User: The target is a methyltransferase type 12 domain-containing protein from Bacillota.

Target sequence: MKRQYVRFAEVYDKWMQNIDYTEWWQYLATTFSLYKGMRVLEVGCGTGSLTEHMLKAGLSVVASDNSIEMLTQAEAKLRGYSQCSLLRLDLRRLPPDLGKFDAVVAACDVVNYLRSIGELTLFLNGARQLLTDNGVLLFDVHGPGHITGWLNSPYYNRVGENSCYMLNVTMSKARITQHLTGFVRGANNSWTRFEEIHRQTFFEVNSLLKILHESGFRQNEAYEFGTQDKPDSNTLRIQIAAR

Starting nanobody, numbered sequentially: QVQLVESGGGLVQAGGSLRLSCAASGNIKNINSVGWYRQTPGSQRELVATIDGSFDSSAGNTNYVDSVKGRFTISGDNAKNTVYLQMSSLKPEDTAVYYCNLELQSRSGGYERLYWGQGTQVTVSS

Predicted structure:
């Protein structure tokens, strides 16, 4: 999971401006009954945009990420909330001394950064141990429609006033490689070039559901993200809820 | 329960020196890292210097961002739970809010708790 994330963190919120975290939160909260007073472990919190929505809604959040650079930005955003704590944490090694949670949330394809079924299994087993009996695991993954989209259009560019980037996506079987080359304007009208390589794994939904069952989750649902409809071959993002 | 309080900031002329202090209070056990970050308006917080494993720089590795090497020295005092940043040969680009950071490793070793101070302003005039 090590990236050139110092530069990625510097532009993260600008690039994520196409994500409506208000709608993301509203979907999770209403569909899966997340309410004031619940205790949440968030894994892969990034700069804390979804975290802030949970805190505003009255949840207590233990927000975690493996990147100190992301957590540095999350702290700046979240420092006014006393019901938030920040941890540096590897989602493959969720130790039981974290406590018990009403929900474990891994939003925005965090689970796709796991490299194998083995790492996925470690995460799912750890999450089960950290949930109360009635607790829910919520995560999303890429759907087959996203894979098809990348195969059809593997290049994406964005040019802004103070930043630009080029994204090239390649795929081999289940492995997705996203090569990001970017430029950020600094002082004196100079530009700093950066590169990031993001490696993700596509997990087929039926395989996910099988492993969830083997990990002790007795009630497992997969939806097209943003709905309660079953996913299909055109689905871009799949929301998982596991109990 | 852990609190960090920075002090020692202020206005100084280019070429001058300042010493920042950060006192930690509360239950301080299992230090993973302690150090300093800085932030200018409109920019993200960046690393300045850290000490691995303790407040005492003689007991652990120190790390510095390249732009401050040779000018800044991180040190500390385990008995006082205090970390310092000695800043010399200050330049206008060192102007920022400086934040103290403490990482405490869990008893299991499975995660780190992160704590931050409120910051102290350093202003370097040309």
């Amino acid at each position: 999971m090590k990236r050139q994330y110092v530069r990625f963190a510097e532009v993260y919120d600008k690039w994520m401006q196409n994500i409506d975290y208000t709608e993301w939160w509203q979907y999770l909260a209403t569909t899966f009954s997340l309410y004031k007073g619940m205790r949440v472990l968030e894994v892969g919190c990034g700069t804390g945009s979804l975290t802030e929505h949970m805190l505003k809604a009255g949840l207590s959040v233990v927000a975690s990420d493996n990147s100190i650079e992301m957590l540095t930005q999350a702290e700046a955003k979240l420092r006014g909330y006393s019901q938030c704590s920040l941890l540096r944490l590897d989602l493959r090694r969720l130790p039981p001394d974290l406590g018990k949670f009403d929900a474990v949330v891994a939003a925005c394809d965090v689970v796709n950064y796991l490299r194998s079924i083995g790492e996925l299994t470690l995460f799912l087993n750890g999450a089960r141990q950290l949930l109360t009996d009635n607790g829910v695991l919520l995560f999303d993954v890429h759907g087959p429609g996203h894979i098809t989209g990348w195969l059809n259009s593997p290049y994406y560019n964005r040019v802004g006033e103070n930043s630009c980037y080029m994204l090239n996506v390649t795929m081999s079987k289940a492995r997705i490689t996203q090569h990001l080359t970017g430029f950020v304007r600094g002082a004196n009208n100079s530009w700093t070039r950066f590169e990031e390589i993001h490696r993700q794994t596509f997990f087929e939904v039926n395989s996910l559901l099988k492993i969830l069952h083997e990990s002790g989750f007795r009630q497992n649902e997969a939806y097209e993200f943003g709905t309660q409809d079953k996913p299909d071959s055109n689905t871009l993002r799949i929301q998982i809820a596991a109990r | 329960q852990v609190q960090l309080v920075e002090s020692g900031g202020g206005l100084v002329q280019a070429g001058g020196s300042l010493r920042l202090s950060c006192a930690a209070s509360g239950n301080i056990k299992n230090i993973n890292s302690v150090g300093w970050y800085r932030q200018t308006p409109g920019s993200q917080r960046e690393l300045v210097a850290t000490i691995d494993g303790s407040f005492d720089s003689s007991a652990g590795n120190t790390n510095y961002v390249d732009s401050v090497k040779g000018r800044f020295t991180i040190s500390g005092d385990n008995a006082k739970n205090t970390v310092y940043l000695q800043m010399s040969s200050l330049k206008p680009e060192d102007t920022a809010v400086y934040y103290c950071n403490l990482e405490l490793q869990s008893r299991s070793g499975g995660y780190e708790r992160l704590y931050w101070g409120q910051g102290t302003q350093v202003t370097v005039s040309s």

All structures and binding outcomes here are computational predictions, with nothing measured.

What does G110A do in the binder's CDR3?

Reply: It is predicted to be neutral, so the starting design stays. G110 only grazes target L89, R93 and P95, while alanine rests its methyl group against P95. That small nonpolar contact fits, but apparently adds too little to matter.

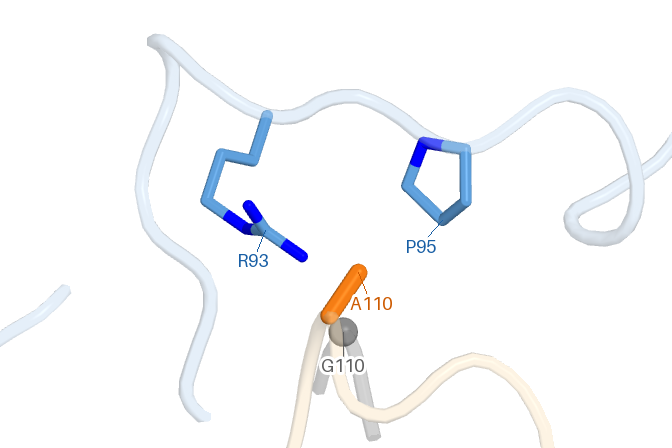
G110A near target R93 and P95, with the old side chain gray, the new one orange and target residues blue. Each close-up shows one of several predicted models, with close polar atoms joined by dashes; some don't hold up in repeat predictions, and the text doesn't count them.

User: What about S108G in the same loop?

Reply: Computed binding goes down, and the mutation is dropped. S108 hydrogen-bonds to target D97, whereas glycine makes no lasting contact. A hydroxyl suits that carboxylate, so the lost bond is a likely cause, perhaps along with a floppier loop.

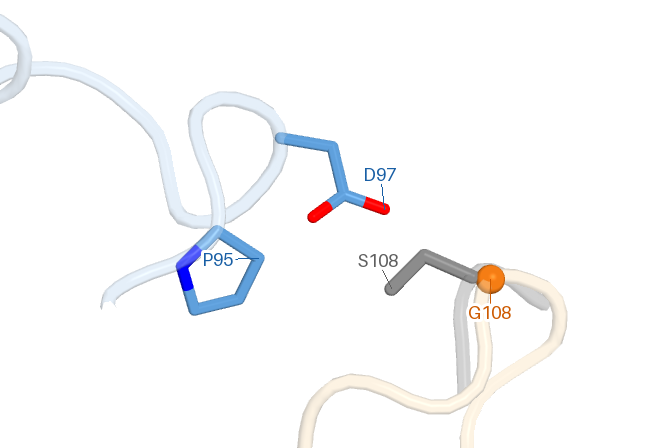
S108G beside target P95 and D97.

User: How do G110S, Y111I, E112D and R113K fare together?

Reply: This variant ranks far lower and is discarded. In the starting design, binder Y111 lies against target L87, L89, P95 and L98, E112 forms a salt bridge and a backbone hydrogen bond with target R88, and R113 leans on target L87. The variant has no reliable pose, so its contacts are unknown. Losing the broad aromatic ring could be costly, but no mutation can be singled out.

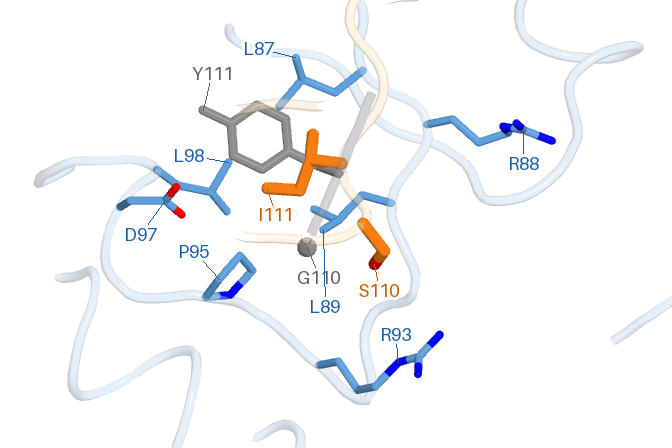
Y111I and G110S, overlaid on the earlier design's pose, near target L87, R88, L89, R93, P95, D97 and L98.

User: And Q105K, also in CDR3?

Reply: It is predicted to improve binding, making this the best design so far. Neither glutamine nor lysine keeps a contact with the target, so the contacts don't explain the gain.

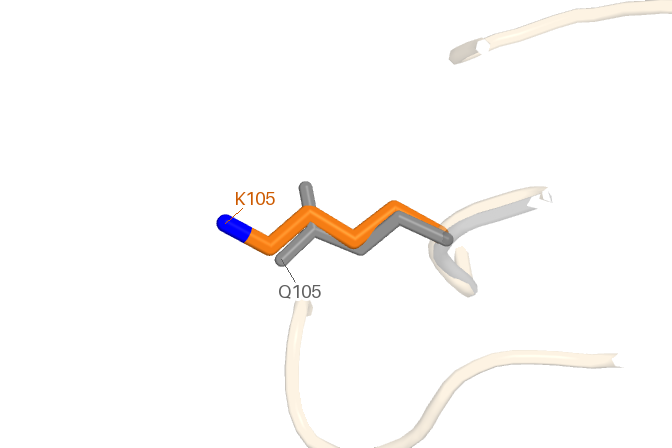
Q105K, with no target residue close enough to draw.

User: With K105 in place, what happens with S108V and Y111W?

Reply: Computed binding falls sharply, and neither is kept. Valine lacks the hydroxyl that S108 offers target D97, and tryptophan may fit poorly where Y111 meets the target's leucines and P95. Either could contribute, but the prediction settles on no trustworthy arrangement.

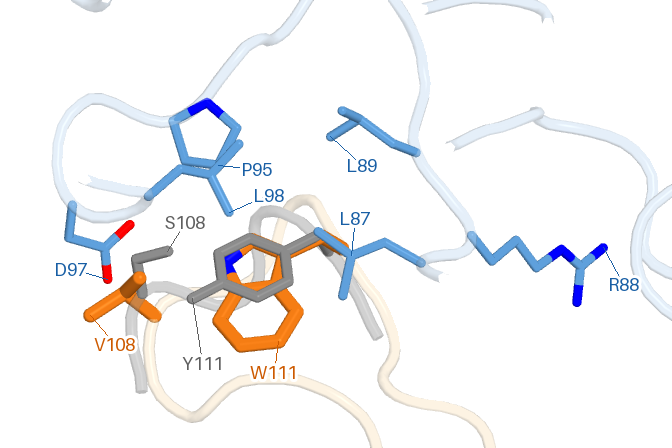
Y111W and S108V near target L87, R88, L89, P95, D97 and L98.

User: What about N32Y in CDR1, combined with E103M, G110S and R113V in CDR3?

Reply: The combination is predicted to be beneficial and becomes the best design so far. Binder N32 hardly reaches target R88, but tyrosine lies against it and hydrogen-bonds to it. Position 103 trades its salt bridge with R88 for a methionine contact with target I68. S110 settles against target P95, and V113 keeps the contact with target L87. Binder L114 also leaves target I68 and gains packing with L86 and L87.

A better match to this nonpolar surface may explain the gain, with tyrosine supplying a new partner for R88, though the credit belongs to the set. G110S is evidently tolerable here, which suggests it was not the sole problem in the earlier variant containing it.

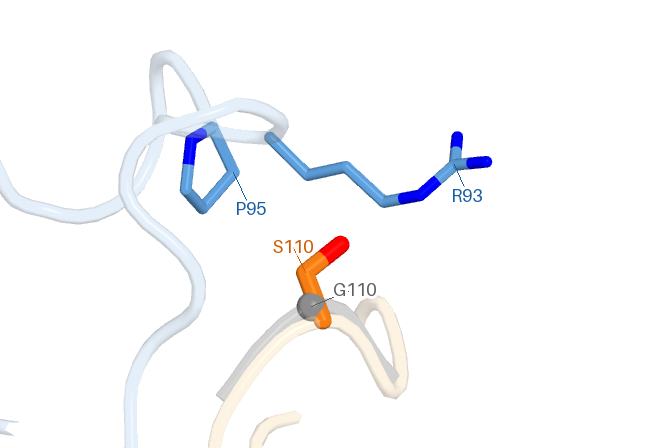
G110S beside target R93 and P95.

User: From there, what do K29R, S57A, M103Q and V113R do?

Reply: They are predicted to impair binding, so none carries forward. Binder positions 29 in CDR1 and 57 in CDR2 have no stable target contact before or after. Q103 only brushes target I68, where methionine packed, while R113 still touches target L87. Binder L114 loses its packing with target L86, and framework Y99 gains a hydrogen bond to target R79. Weaker nonpolar packing plausibly outweighs that new bond.

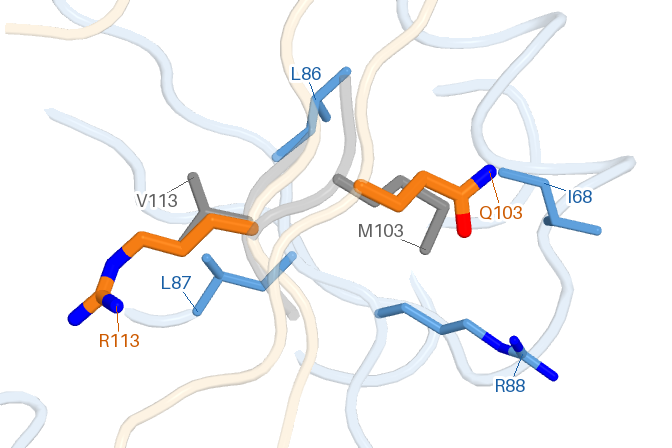
V113R and M103Q near target I68, L86, L87 and R88.

User: What if the only mutation is V113I?

Reply: The ranking is essentially unchanged, and valine stays. Both branched, nonpolar side chains sit against target L87, and the extra carbon finds no new partner.

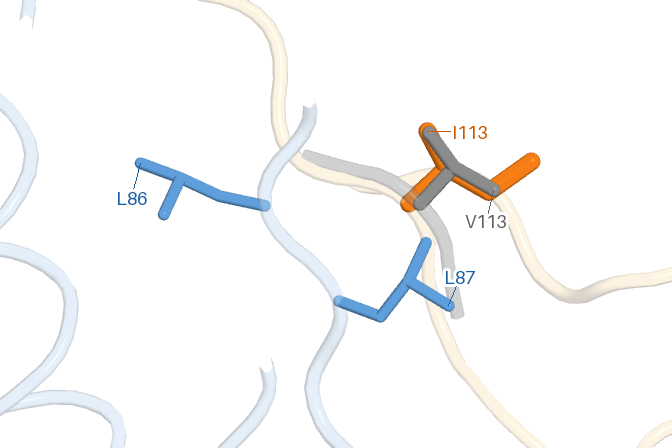
V113I beside target L86 and L87.

User: How about S108K with Y111G?

Reply: Computed binding drops steeply, so the pair is set aside. K108 touches target D97 but loses serine's hydrogen bond and forms no salt bridge, despite the opposite charges. G111 merely skims target R88 and L89, vacating the nonpolar patch that tyrosine covered. Binder S110 and L114 also lose their packing with target P95 and L86, respectively. Removing the ring probably loosens the wider loop, although lysine may share the blame.

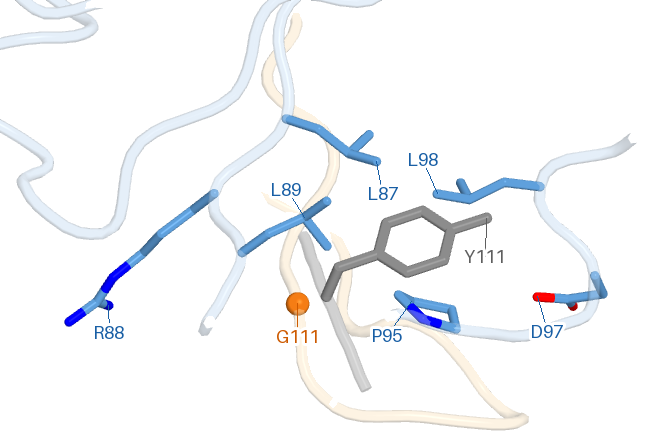
Y111G near target L87, R88, L89, P95, D97 and L98.

User: What comes of Y32W, S108G, Y111W and V113F?

Reply: The variant ranks far below the best design so far, which stands. No dependable pose emerges. Binder Y32 and S108 lose the hydroxyls available to target R88 and D97, and larger rings at 111 and 113 might crowd each other around target L87. S108G already lowered computed binding alone, but the other effects cannot be separated.

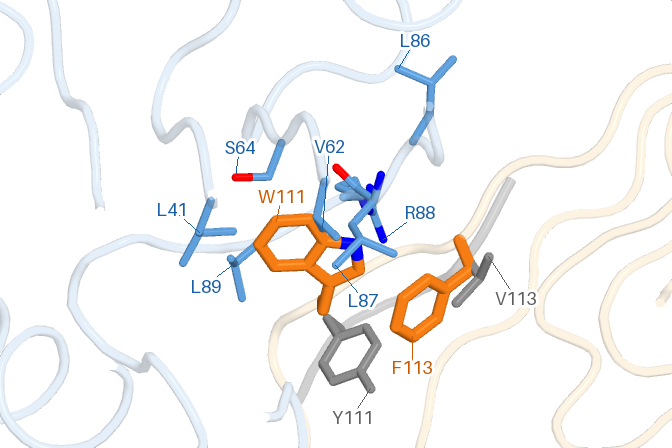
Y111W and V113F, overlaid on the earlier design's pose, near target L41, V62, S64, L86, L87, R88 and L89.

User: And S110K together with E112D?

Reply: The pair is predicted to be deleterious and is not adopted. K110 still rests on target P95, and D112 retains glutamate's packing, salt bridge and backbone hydrogen bond with target R88. The contacts therefore don't account for the decline. Lysine's charge near target R93, or aspartate's shorter reach, could be responsible.

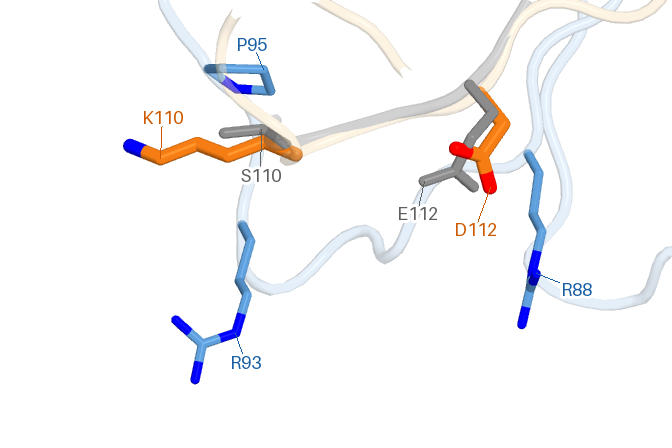
E112D and S110K near target R88, R93 and P95.

User: What about M103L, S108F, S110L and V113Y?

Reply: Computed binding goes down by a large margin, and all are dropped. The replaced binder residues met target I68, D97, P95 and L87, respectively, but the variant cannot be placed with confidence. Phenylalanine at 108 cannot hydrogen-bond to D97, and the added bulk may not fit the loop. Both explanations remain tentative.

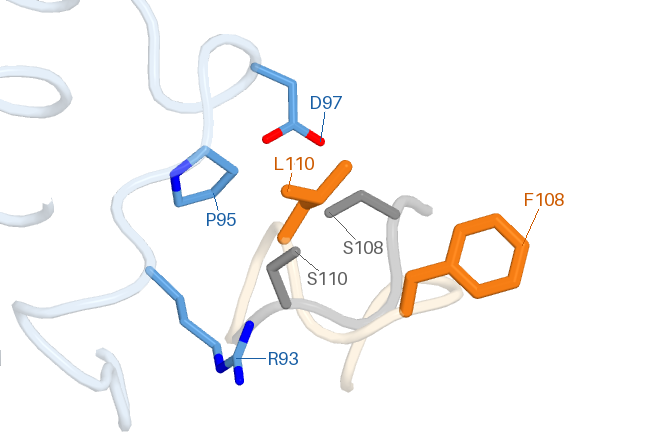
S108F and S110L, overlaid on the earlier design's pose, near target R93, P95 and D97.

User: How does D52F in CDR2 fare alongside S110F?

Reply: Computed binding goes up, giving a new best design so far. Binder position 52 has no persistent target contact with either residue. F110 keeps serine's contact with target P95 and extends it to R93, while binder S108 gains a backbone hydrogen bond to target D97. An aromatic face suits both a proline ring and an arginine side chain, so S110F is a plausible source of the gain, though an indirect effect of D52F cannot be excluded.

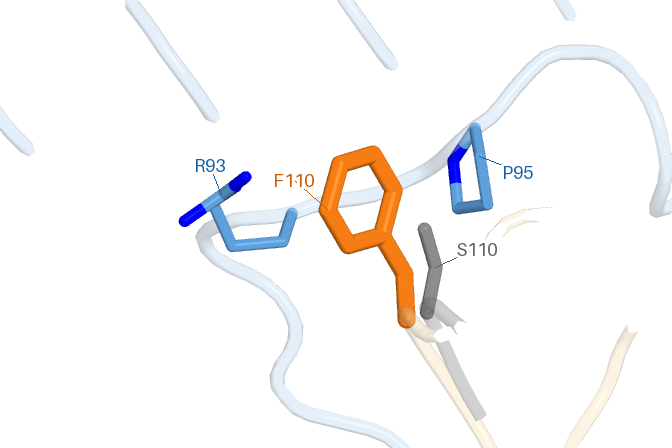
S110F beside target R93 and P95.

User: On that design, what do Y111F and E112S do?

Reply: They are predicted to impair binding severely, and neither is retained. By now, binder Y111 covers target L87, L89, P95, D97 and L98 and hydrogen-bonds to the backbone of D97. Phenylalanine keeps the ring but lacks the hydroxyl, while serine at 112 cannot form the salt bridge with target R88. With no credible pose for the variant, either loss or both may be the cause.

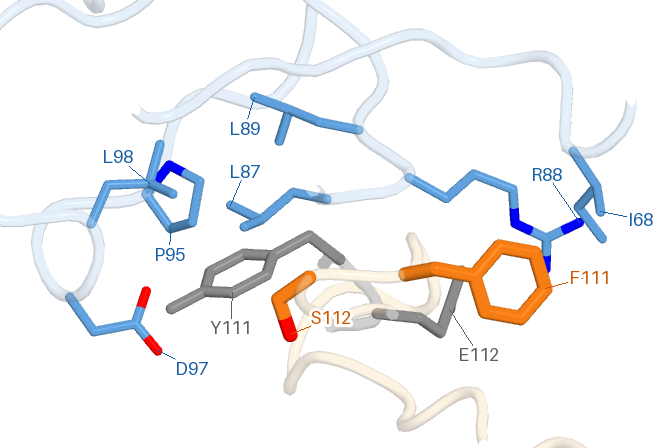
Y111F and E112S, overlaid on the earlier design's pose, near target I68, L87, R88, L89, P95, D97 and L98.

User: Which design is best overall?

Reply: The one carrying N32Y, D52F, E103M, Q105K, S110F and R113V. It ranks far higher than the starting design, and its interface is confidently predicted.

Final sequence: QVQLVESGGGLVQAGGSLRLSCAASGNIKNIYSVGWYRQTPGSQRELVATIFGSFDSSAGNTNYVDSVKGRFTISGDNAKNTVYLQMSSLKPEDTAVYYCNLMLKSRSGFYEVLYWGQGTQVTVSS

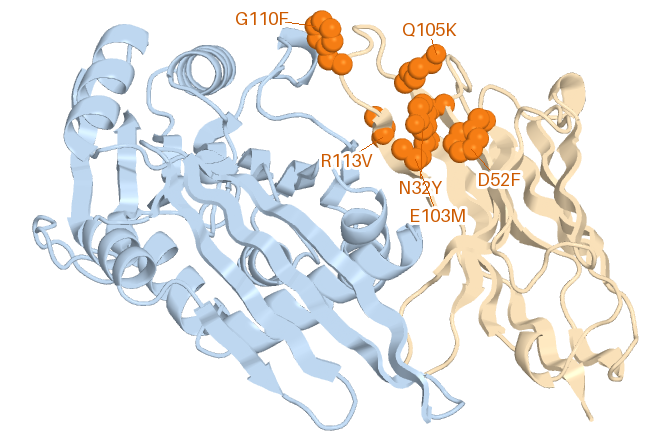
The whole final complex, with the target pale blue, the binder pale orange and side chains that differ from the start as orange spheres.

User: What does this target want from a binder?

Reply: The predictions favor a CDR3 that pairs with the target's strand and covers the nonpolar surface beside it. Binder E112 and L114 make backbone hydrogen bonds with target R88 and L86, and E112 adds a salt bridge to R88. Y111 spans the leucine and proline patch, while S108 offers a small hydrogen-bonding side chain to target D97.

Around that core, the favored design has aromatics at 32 and 110, facing target R88 and R93/P95, methionine at 103 against target I68, and a branched nonpolar residue at 113 against target L87, where valine and isoleucine rank alike. K105 is favored without a visible contact, and F52's role is unresolved.

The framework, which no variant alters, contributes too. Binder Y37, R45 and W116 lie against target T72, R45 and E46 form salt bridges with target E75 and R3, and Y99, G117 and Q118 meet target R79.

The predictions argue against removing the hydroxyl at 108 or replacing Y111 or E112, although those last two only change alongside other mutations. Every variant lacking Y111 ranks far lower, including those that keep an aromatic ring there. Extra bulk or charge is best placed only where the target offers a matching surface.